# Minibinder design against an asymmetrical bis(5'-nucleosyl)-tetraphosphatase

The target is bis(5'-nucleosyl)-tetraphosphatase [asymmetrical] from Endomicrobiia, possibly one domain of the full protein.

Target sequence: MLKEFSCGAVVYKVESGQPVFLLVFSKRNGNWGFPKGHIESGETEKSAAKREIFEETGISEIEFVGNFRAEDTYIISGALKETKDKPVEKHSVYFLAKALIETEKYDVNEISEVAWFNKADAKNKLSFENQKKMLELANEAIIKTEGI

The site combines an exposed strand, the loops near it and the face of a helix. A 65-residue minibinder pairs its third strand with the target's strand and lays its own helix alongside.

Starting binder: MEKTYIVTFKGITITYKLTLDIDPETGFIYVKHKQTPSKGRVITEKEHNEIQRLFNKKIEEEANQ

The predicted pose of the binder on its target:
């Protein structure tokens, strides 16, 4: 079975004593989500996540919060000519990342929108329960780490 | 903690497992989500996204009861 590996993060900053979360809108999928993308040759999970955050959002200065790791695994048919109707196992890992310097750059060719949301709005924007759960647990970890 | 949910989509029964593992000594958080089709039919990515929305709706309905 073909396997694909992606890495990303729940990216946050603290604004007025409260966490706010960075989401990206995918025109291809029609949903808001966390920044992520495929692991490239020679990358660690965290180096891939950092690169994808930069490519999708323009944010290069981040710090990973070390007590958080979320995994998502599912099986779908391949979308490419060579993999159509063949099973592909998709595996995604998400870390928790604090943005140290705010940058509002994004790649308009792939992702049409990058925006910060408070917890309630981010939860409403996320379409999937596993992502809503990741958000809630990330928020709890942030509050503990930041002392807020 | 582990919860299993069953969703029907286009005559397919699909199982979702949600696992939350927290190391009680360190507080390290592992969140795991796994989707498995009940039979050999493979769903597309678009179908997967739609099934995920159905799954979320079912969880929200159960939580509000």
């Amino acid at each position: 079975m073909l396997k694909e590996f992606s890495c990303g993060a729940v990216v946050y900053k603290v604004e007025s004593g409260q966490p706010v979360f960075l989401l990206v809108f995918s025109k291809r999928n029609g949903n808001w989500g966390f920044p992520k993308g495929h692991i490239e040759s020679g990358e660690t999970e965290k180096s891939a996540a950092k690169r994808e955050i930069f490519e999708e959002t323009g944010i290069s200065e981040i710090e990973f919060v070390g007590n958080f790791r979320a995994e998502d695994t599912y099986i779908i048919s391949g979308a490419l000519k060579e993999t159509k109707d063949k099973p592909v196992e998709k595996h995604s890992v998400y870390f928790l990342a604090k943005a140290l310097i705010e940058t509002e750059k994004y790649d308009v060719n792939e992702i049409s929108e990058v925006a910060w949301f408070n917890k309630a709005d981010a939860k409403n924007k996320l379409s999937f329960e596993n992502q809503k759960k990741m958000l809630e647990l990330a928020n709890e970890a942030i509050i503990k780490t930041e002392g807020i | 903690m582990e919860k299993t949910y069953i969703v029907t989509f286009k005559g397919i029964t699909i199982t979702y497992k949600l696992t939350l593992d927290i190391d009680p000594e360190t507080g390290f958080i592992y969140v795991k989500h796994k989707q498995t089709p009940s039979k050999g039919r493979v769903i597309t990515e678009k179908e997967h996204n739609e099934i995920q929305r159905l799954f979320n709706k079912k969880i929200e309905e159960e939580a509000n009861q």

All structures and effects on binding here come from computation, not experiment. Each mutant is built on the working design, the best so far, and compared with it. Changes always refer to binder residues.

## The strand pairing and the flanking loop and helix

K32E/V42K is predicted to bind more loosely than the starting design. Binder K32, on the third strand, originally rests against target E71, while loop residue V42 meets target I76, S77 and P87. The mutant cannot be placed reliably on the target, so its contacts are unknown. Glutamate could repel E71 and lysine could suit the largely nonpolar patch poorly, but the two effects cannot be separated.

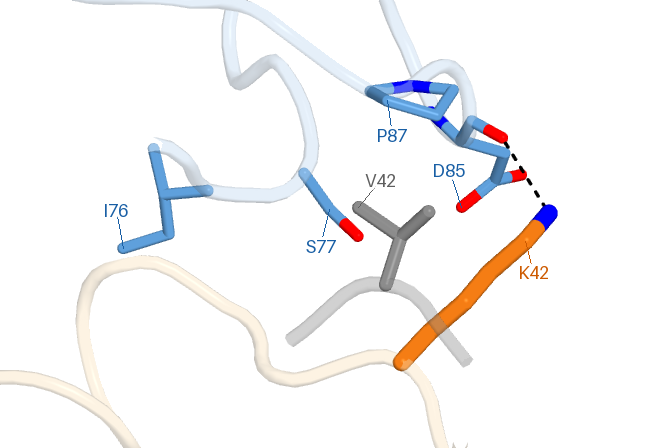
V42K near target I76, S77, D85 and P87, with the old side chain gray, the new one orange and target residues blue. Throughout, dashed lines are the polar contacts of just the one model drawn; a bond that most other predictions lack is treated as absent in the text.

With E45A, the binder is expected to hold the target about as well as before. E45, in the binder helix, forms a salt bridge with target R28 and leans on I76, whereas alanine only grazes target I76 and S77. Binder V42 shifts from target I76 toward D85 and K86, and the strand pairing loses some hydrogen bonds. The salt bridge appears dispensable, and E45 stays.

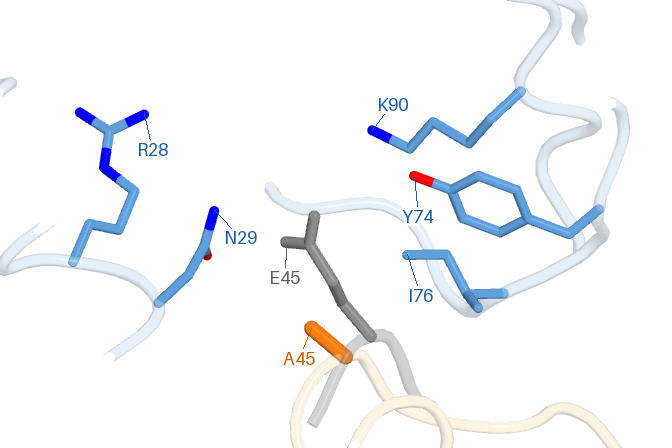
E45A with target R28, N29, Y74, I76 and K90.

Where K32S is made, predicted affinity is roughly preserved. Serine hardly reaches target E71, and the backbone hydrogen bond between binder V31 and target R69 drops out. The lysine seems to contribute little despite its complementary charge, but it is retained.

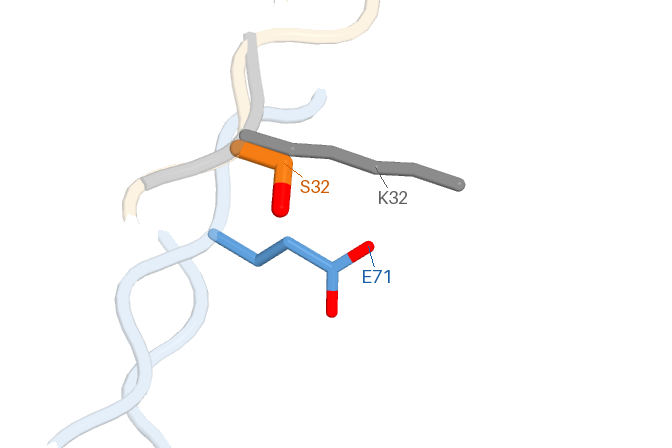
K32S beside target E71.

N56K is a roughly neutral change in the modelled complex. In the binder helix, N56 hydrogen-bonds to the backbone of target S127 and E129. Lysine gives up those bonds and approaches the like-charged target K132, but still lies against E129, whose negative charge may compensate. The working design is unchanged.

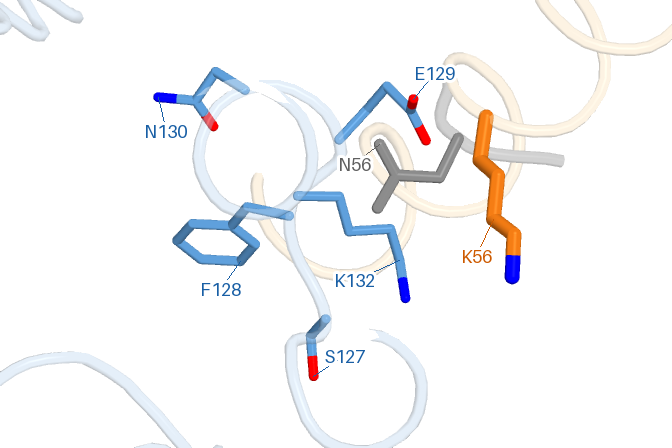
N56K with target S127, F128, E129, N130 and K132.

F28H/H33Y has little effect on computed binding and is not kept. Both positions lie on the binder's third strand. Histidine at 28 covers target N67 and R69 as phenylalanine does. Tyrosine at 33 stays against target D72 and N130, but loses the histidine's hydrogen bond to D72 and the backbone bond to E71. Binder L20 also leaves target L137. A gain at one position could be masking a loss at the other.

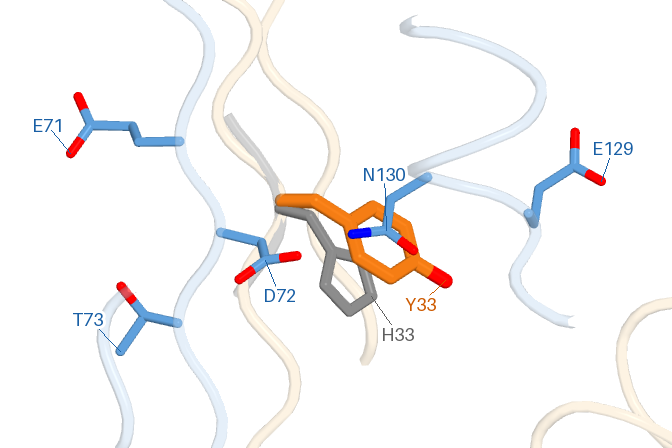
H33Y among target E71, D72, T73, E129 and N130.

Compared with the working design, I43V/N49I gives about equivalent predicted binding. Binder loop position 43 keeps its backbone hydrogen bond to target S77. On the binder helix, isoleucine at 49 retains the contact with target F128 and adds N29, while binder H48 reaches F128 and E45 hydrogen-bonds to N29. These extra contacts bring no net gain, and neither change is adopted.

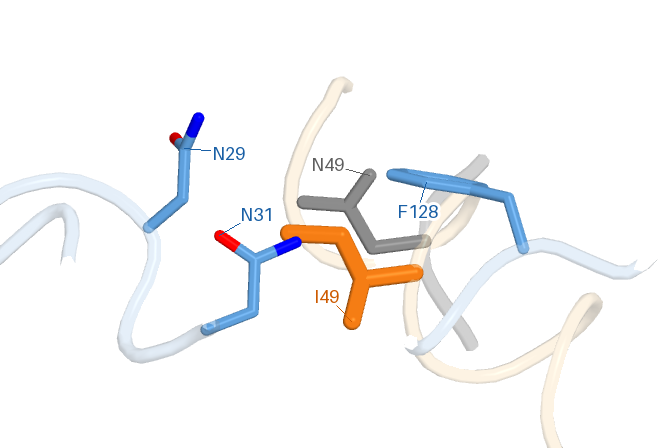
N49I with target N29, N31 and F128.

The I43R mutant is predicted to bind the target more loosely, and no trustworthy complex emerges. Isoleucine here contacts target S77 through its backbone, which arginine could also do in principle. The long, charged side chain may unsettle the binder loop instead.

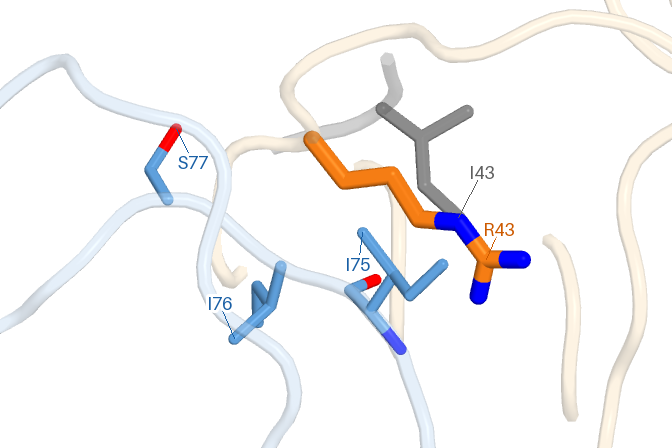
I43R near target I75, I76 and S77.

## Between the target's strand and helix

With H33F, predicted affinity climbs sharply. Phenylalanine gives up the hydrogen bond to target D72 but keeps the backbone pairing with E71 and T73. Its ring still meets target D72 and N130 and now reaches K133 and M134 in the helix. Binder Y30 also gains contact with target R69 and E71, including a hydrogen bond to the latter. A nonpolar ring probably suits the methionine and the lysine's hydrocarbon stem better than histidine does. This mutant becomes the working design.

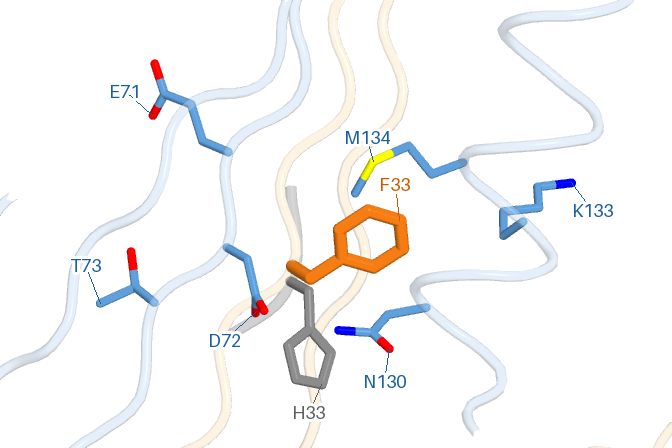
H33F with target E71, D72, T73, N130, K133 and M134.

I29Q strongly reduces affinity in the modelled complex. In the working design, binder I29 points from the third strand into a hydrophobic patch formed by target F68, L137 and A141. Glutamine keeps the backbone hydrogen bonds to target N67 and R69 but loses that patch. Strand pairing evidently cannot make up for the missing nonpolar contact.

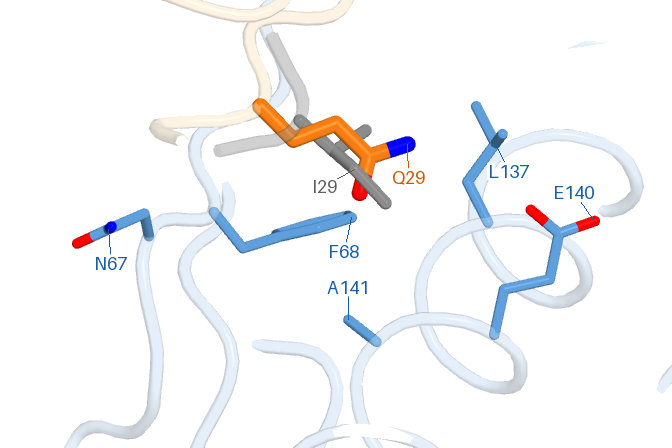
I29Q with target N67, F68, L137, E140 and A141.

V31D/N56D greatly weakens predicted binding and leaves the binder's position uncertain. Binder V31 normally pairs with target R69 and E71 while its side chain sits against A70 and L137. Binder N56 bonds to the backbone of target S127 and E129 and touches F128. Burying aspartate at 31 would be costly, and aspartate at 56 might repel E129, but this mutant alone cannot assign the loss.

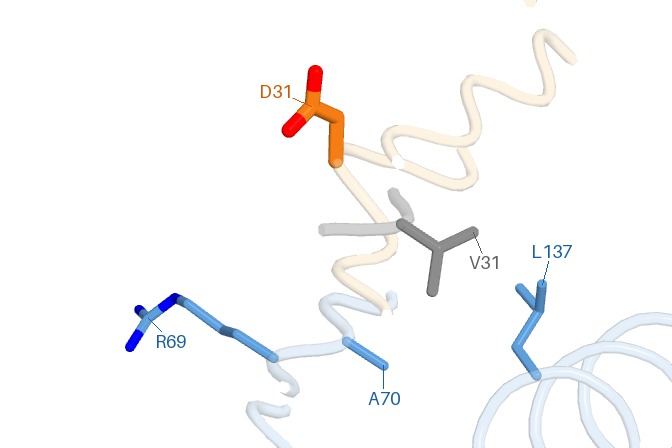
V31D, laid onto the earlier design's pose, with target R69, A70 and L137.

## Around target F128 and along the paired strand

Compared with the working design, N49E produces tighter predicted binding and is carried forward. Both side chains lie against target F128, and binder I43 loses a contact with target I76, so the contacts do not explain the gain. Glutamate generally favors helices more than asparagine does, which may help.

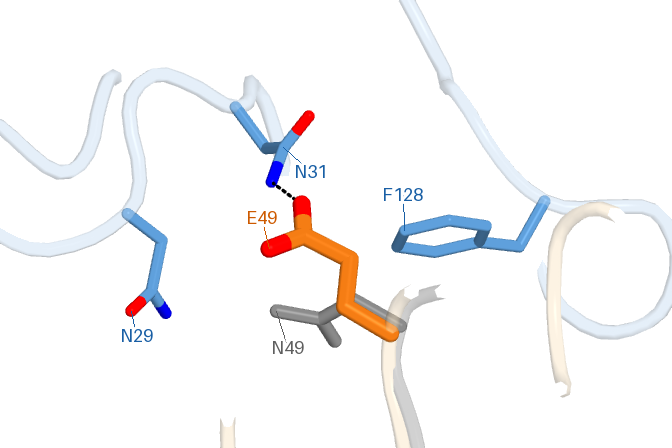
N49E with target N29, N31 and F128.

The F33M mutant is expected to bind much more loosely. Methionine keeps the backbone pairing and the contacts with target D72, N130 and M134, but misses K133. Binder I29 also loses target L137, and Y16 loses N130. Hydrophobicity alone seems insufficient here, as a flexible chain may fill the space less well than a flat ring.

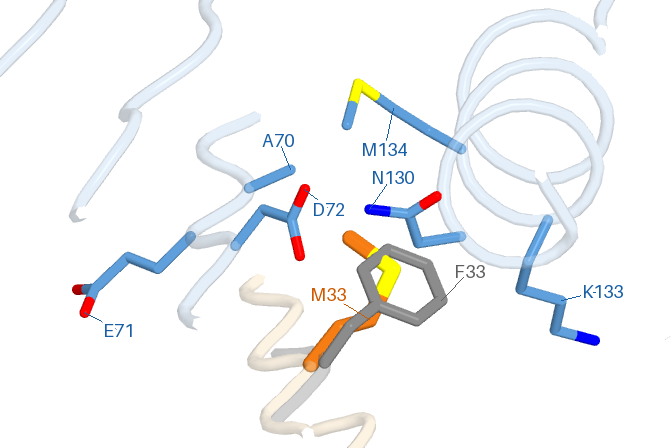
F33M with target A70, E71, D72, N130, K133 and M134.

Where I43V is made alone, computed affinity slips. The backbone bond to target S77 survives. Binder V42 trades target D85 for I76, Q35 gains target Y74, and Y16 loses target N130, with no clear cause of the loss among these shifts. The earlier neutral result included N49I and a different background, so it did not establish that valine is harmless. I43 stays.

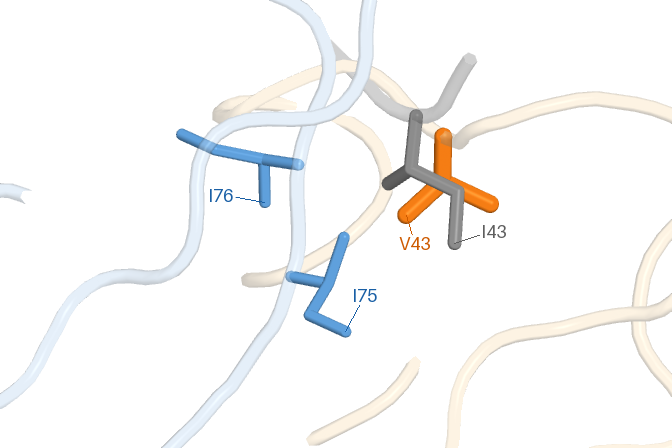
I43V beside target I75 and I76.

Q35R/Q52M enhances affinity in the modelled complex and becomes the working design. On the binder's third strand, arginine at 35 keeps the backbone bond to target T73, adds a salt bridge to D72 and lies against Y74. On the binder helix, methionine at 52 meets target F128 as glutamine does, but offers the ring a less polar surface. Binder Y16 loses its contact with target N130. Either change could account for the gain.

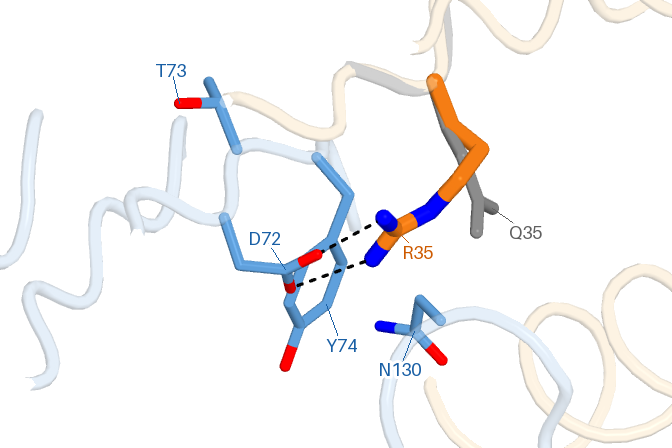
Q35R with target D72, T73, Y74 and N130.

F33G weakens computed binding severely. The backbone bonds to target E71 and T73 remain, but the ring's contacts with D72, N130, K133 and M134 vanish. Binder I29, K32 and E49 also lose target L137, E71 and F128, respectively. The ring appears to help seat the wider interface.

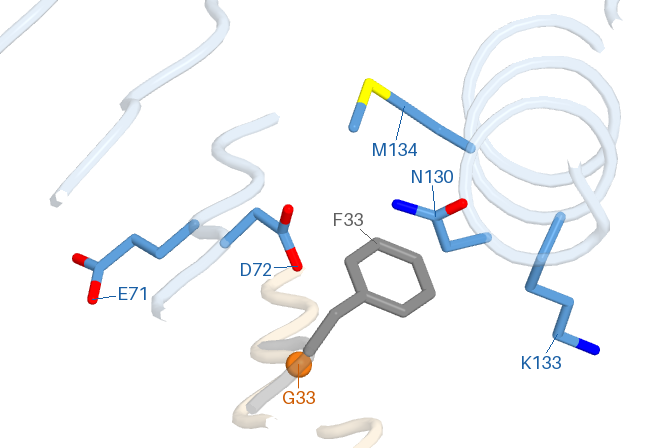
F33G with target E71, D72, N130, K133 and M134.

## The start of the target helix

Compared with the working design, N56D produces about equivalent predicted binding and is not kept. Aspartate loses the hydrogen bond to the backbone of target S127, keeps the one to E129 and touches F128. Binder L18 loses target K133. Position 56 thus tolerates either charge, which points to V31D as the likelier cause of the earlier V31D/N56D loss, although the backgrounds differ.

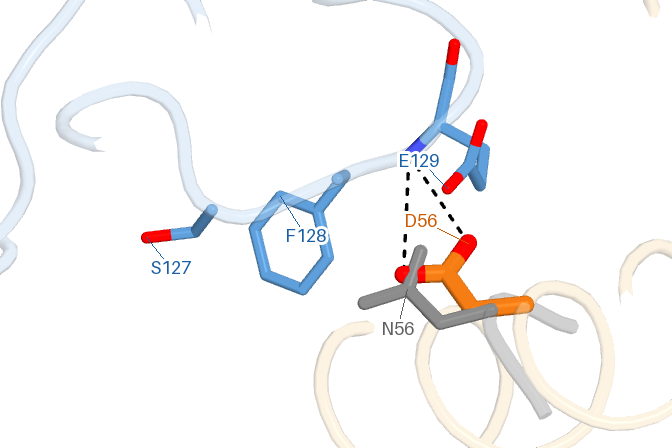
N56D with target S127, F128 and E129.

The Y16P mutant is predicted to bind far more loosely, with no dependable placement on the target. Binder Y16, on the second strand, only brushes target N130, so that contact is an unlikely explanation. Proline lacks an amide hydrogen and restricts the backbone, and it probably disrupts the binder's own sheet.

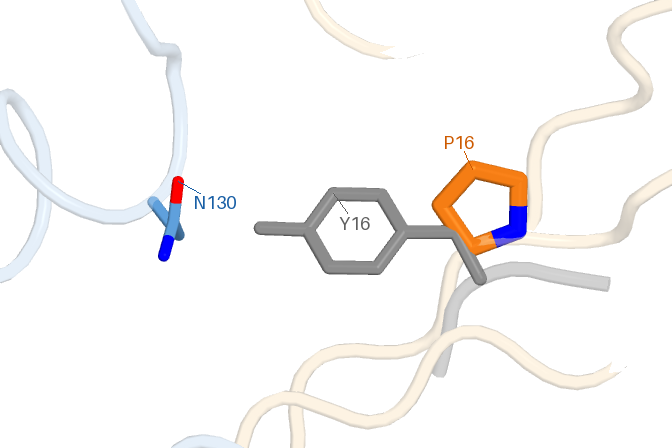
Y16P near target N130.

## The interface as a whole

The best design carries H33F/Q35R/N49E/Q52M. Its complex is modelled with confidence, and its predicted binding is far better than that of the starting design.

Final binder: MEKTYIVTFKGITITYKLTLDIDPETGFIYVKFKRTPSKGRVITEKEHEEIMRLFNKKIEEEANQ

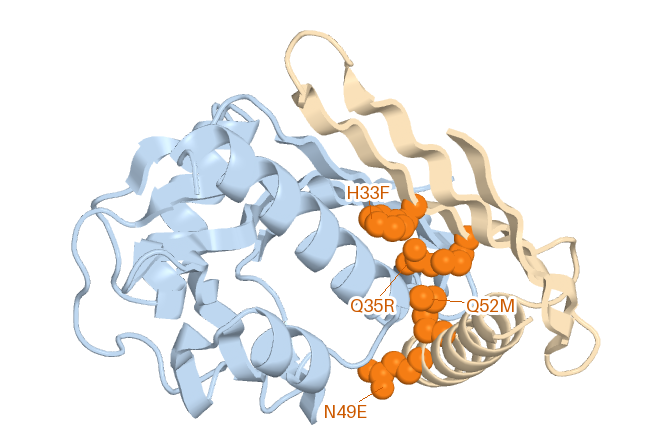
The final complex, with the target pale blue, the binder pale orange and side chains that differ from the start as orange spheres.

The predictions favor a binder strand paired with target N67 to T73, with nonpolar side chains facing the target helix. Binder position 33 does best with phenylalanine against target N130, K133 and M134. Position 29 needs a hydrophobic residue such as isoleucine for target F68, L137 and A141, and position 31 probably needs one such as valine for A70 and L137.

Around this core, the predictions favor binder E49 beside target F128, isoleucine at 43, and the combination of R35 near target D72 with M52 against F128. Binder positions 32, 45 and 56 tolerate the single changes tried. They argue against polar or charged residues at binder 29 and probably 31, methionine or glycine at 33, arginine or valine at 43, the K32E/V42K pair, and proline within the supporting strand at 16.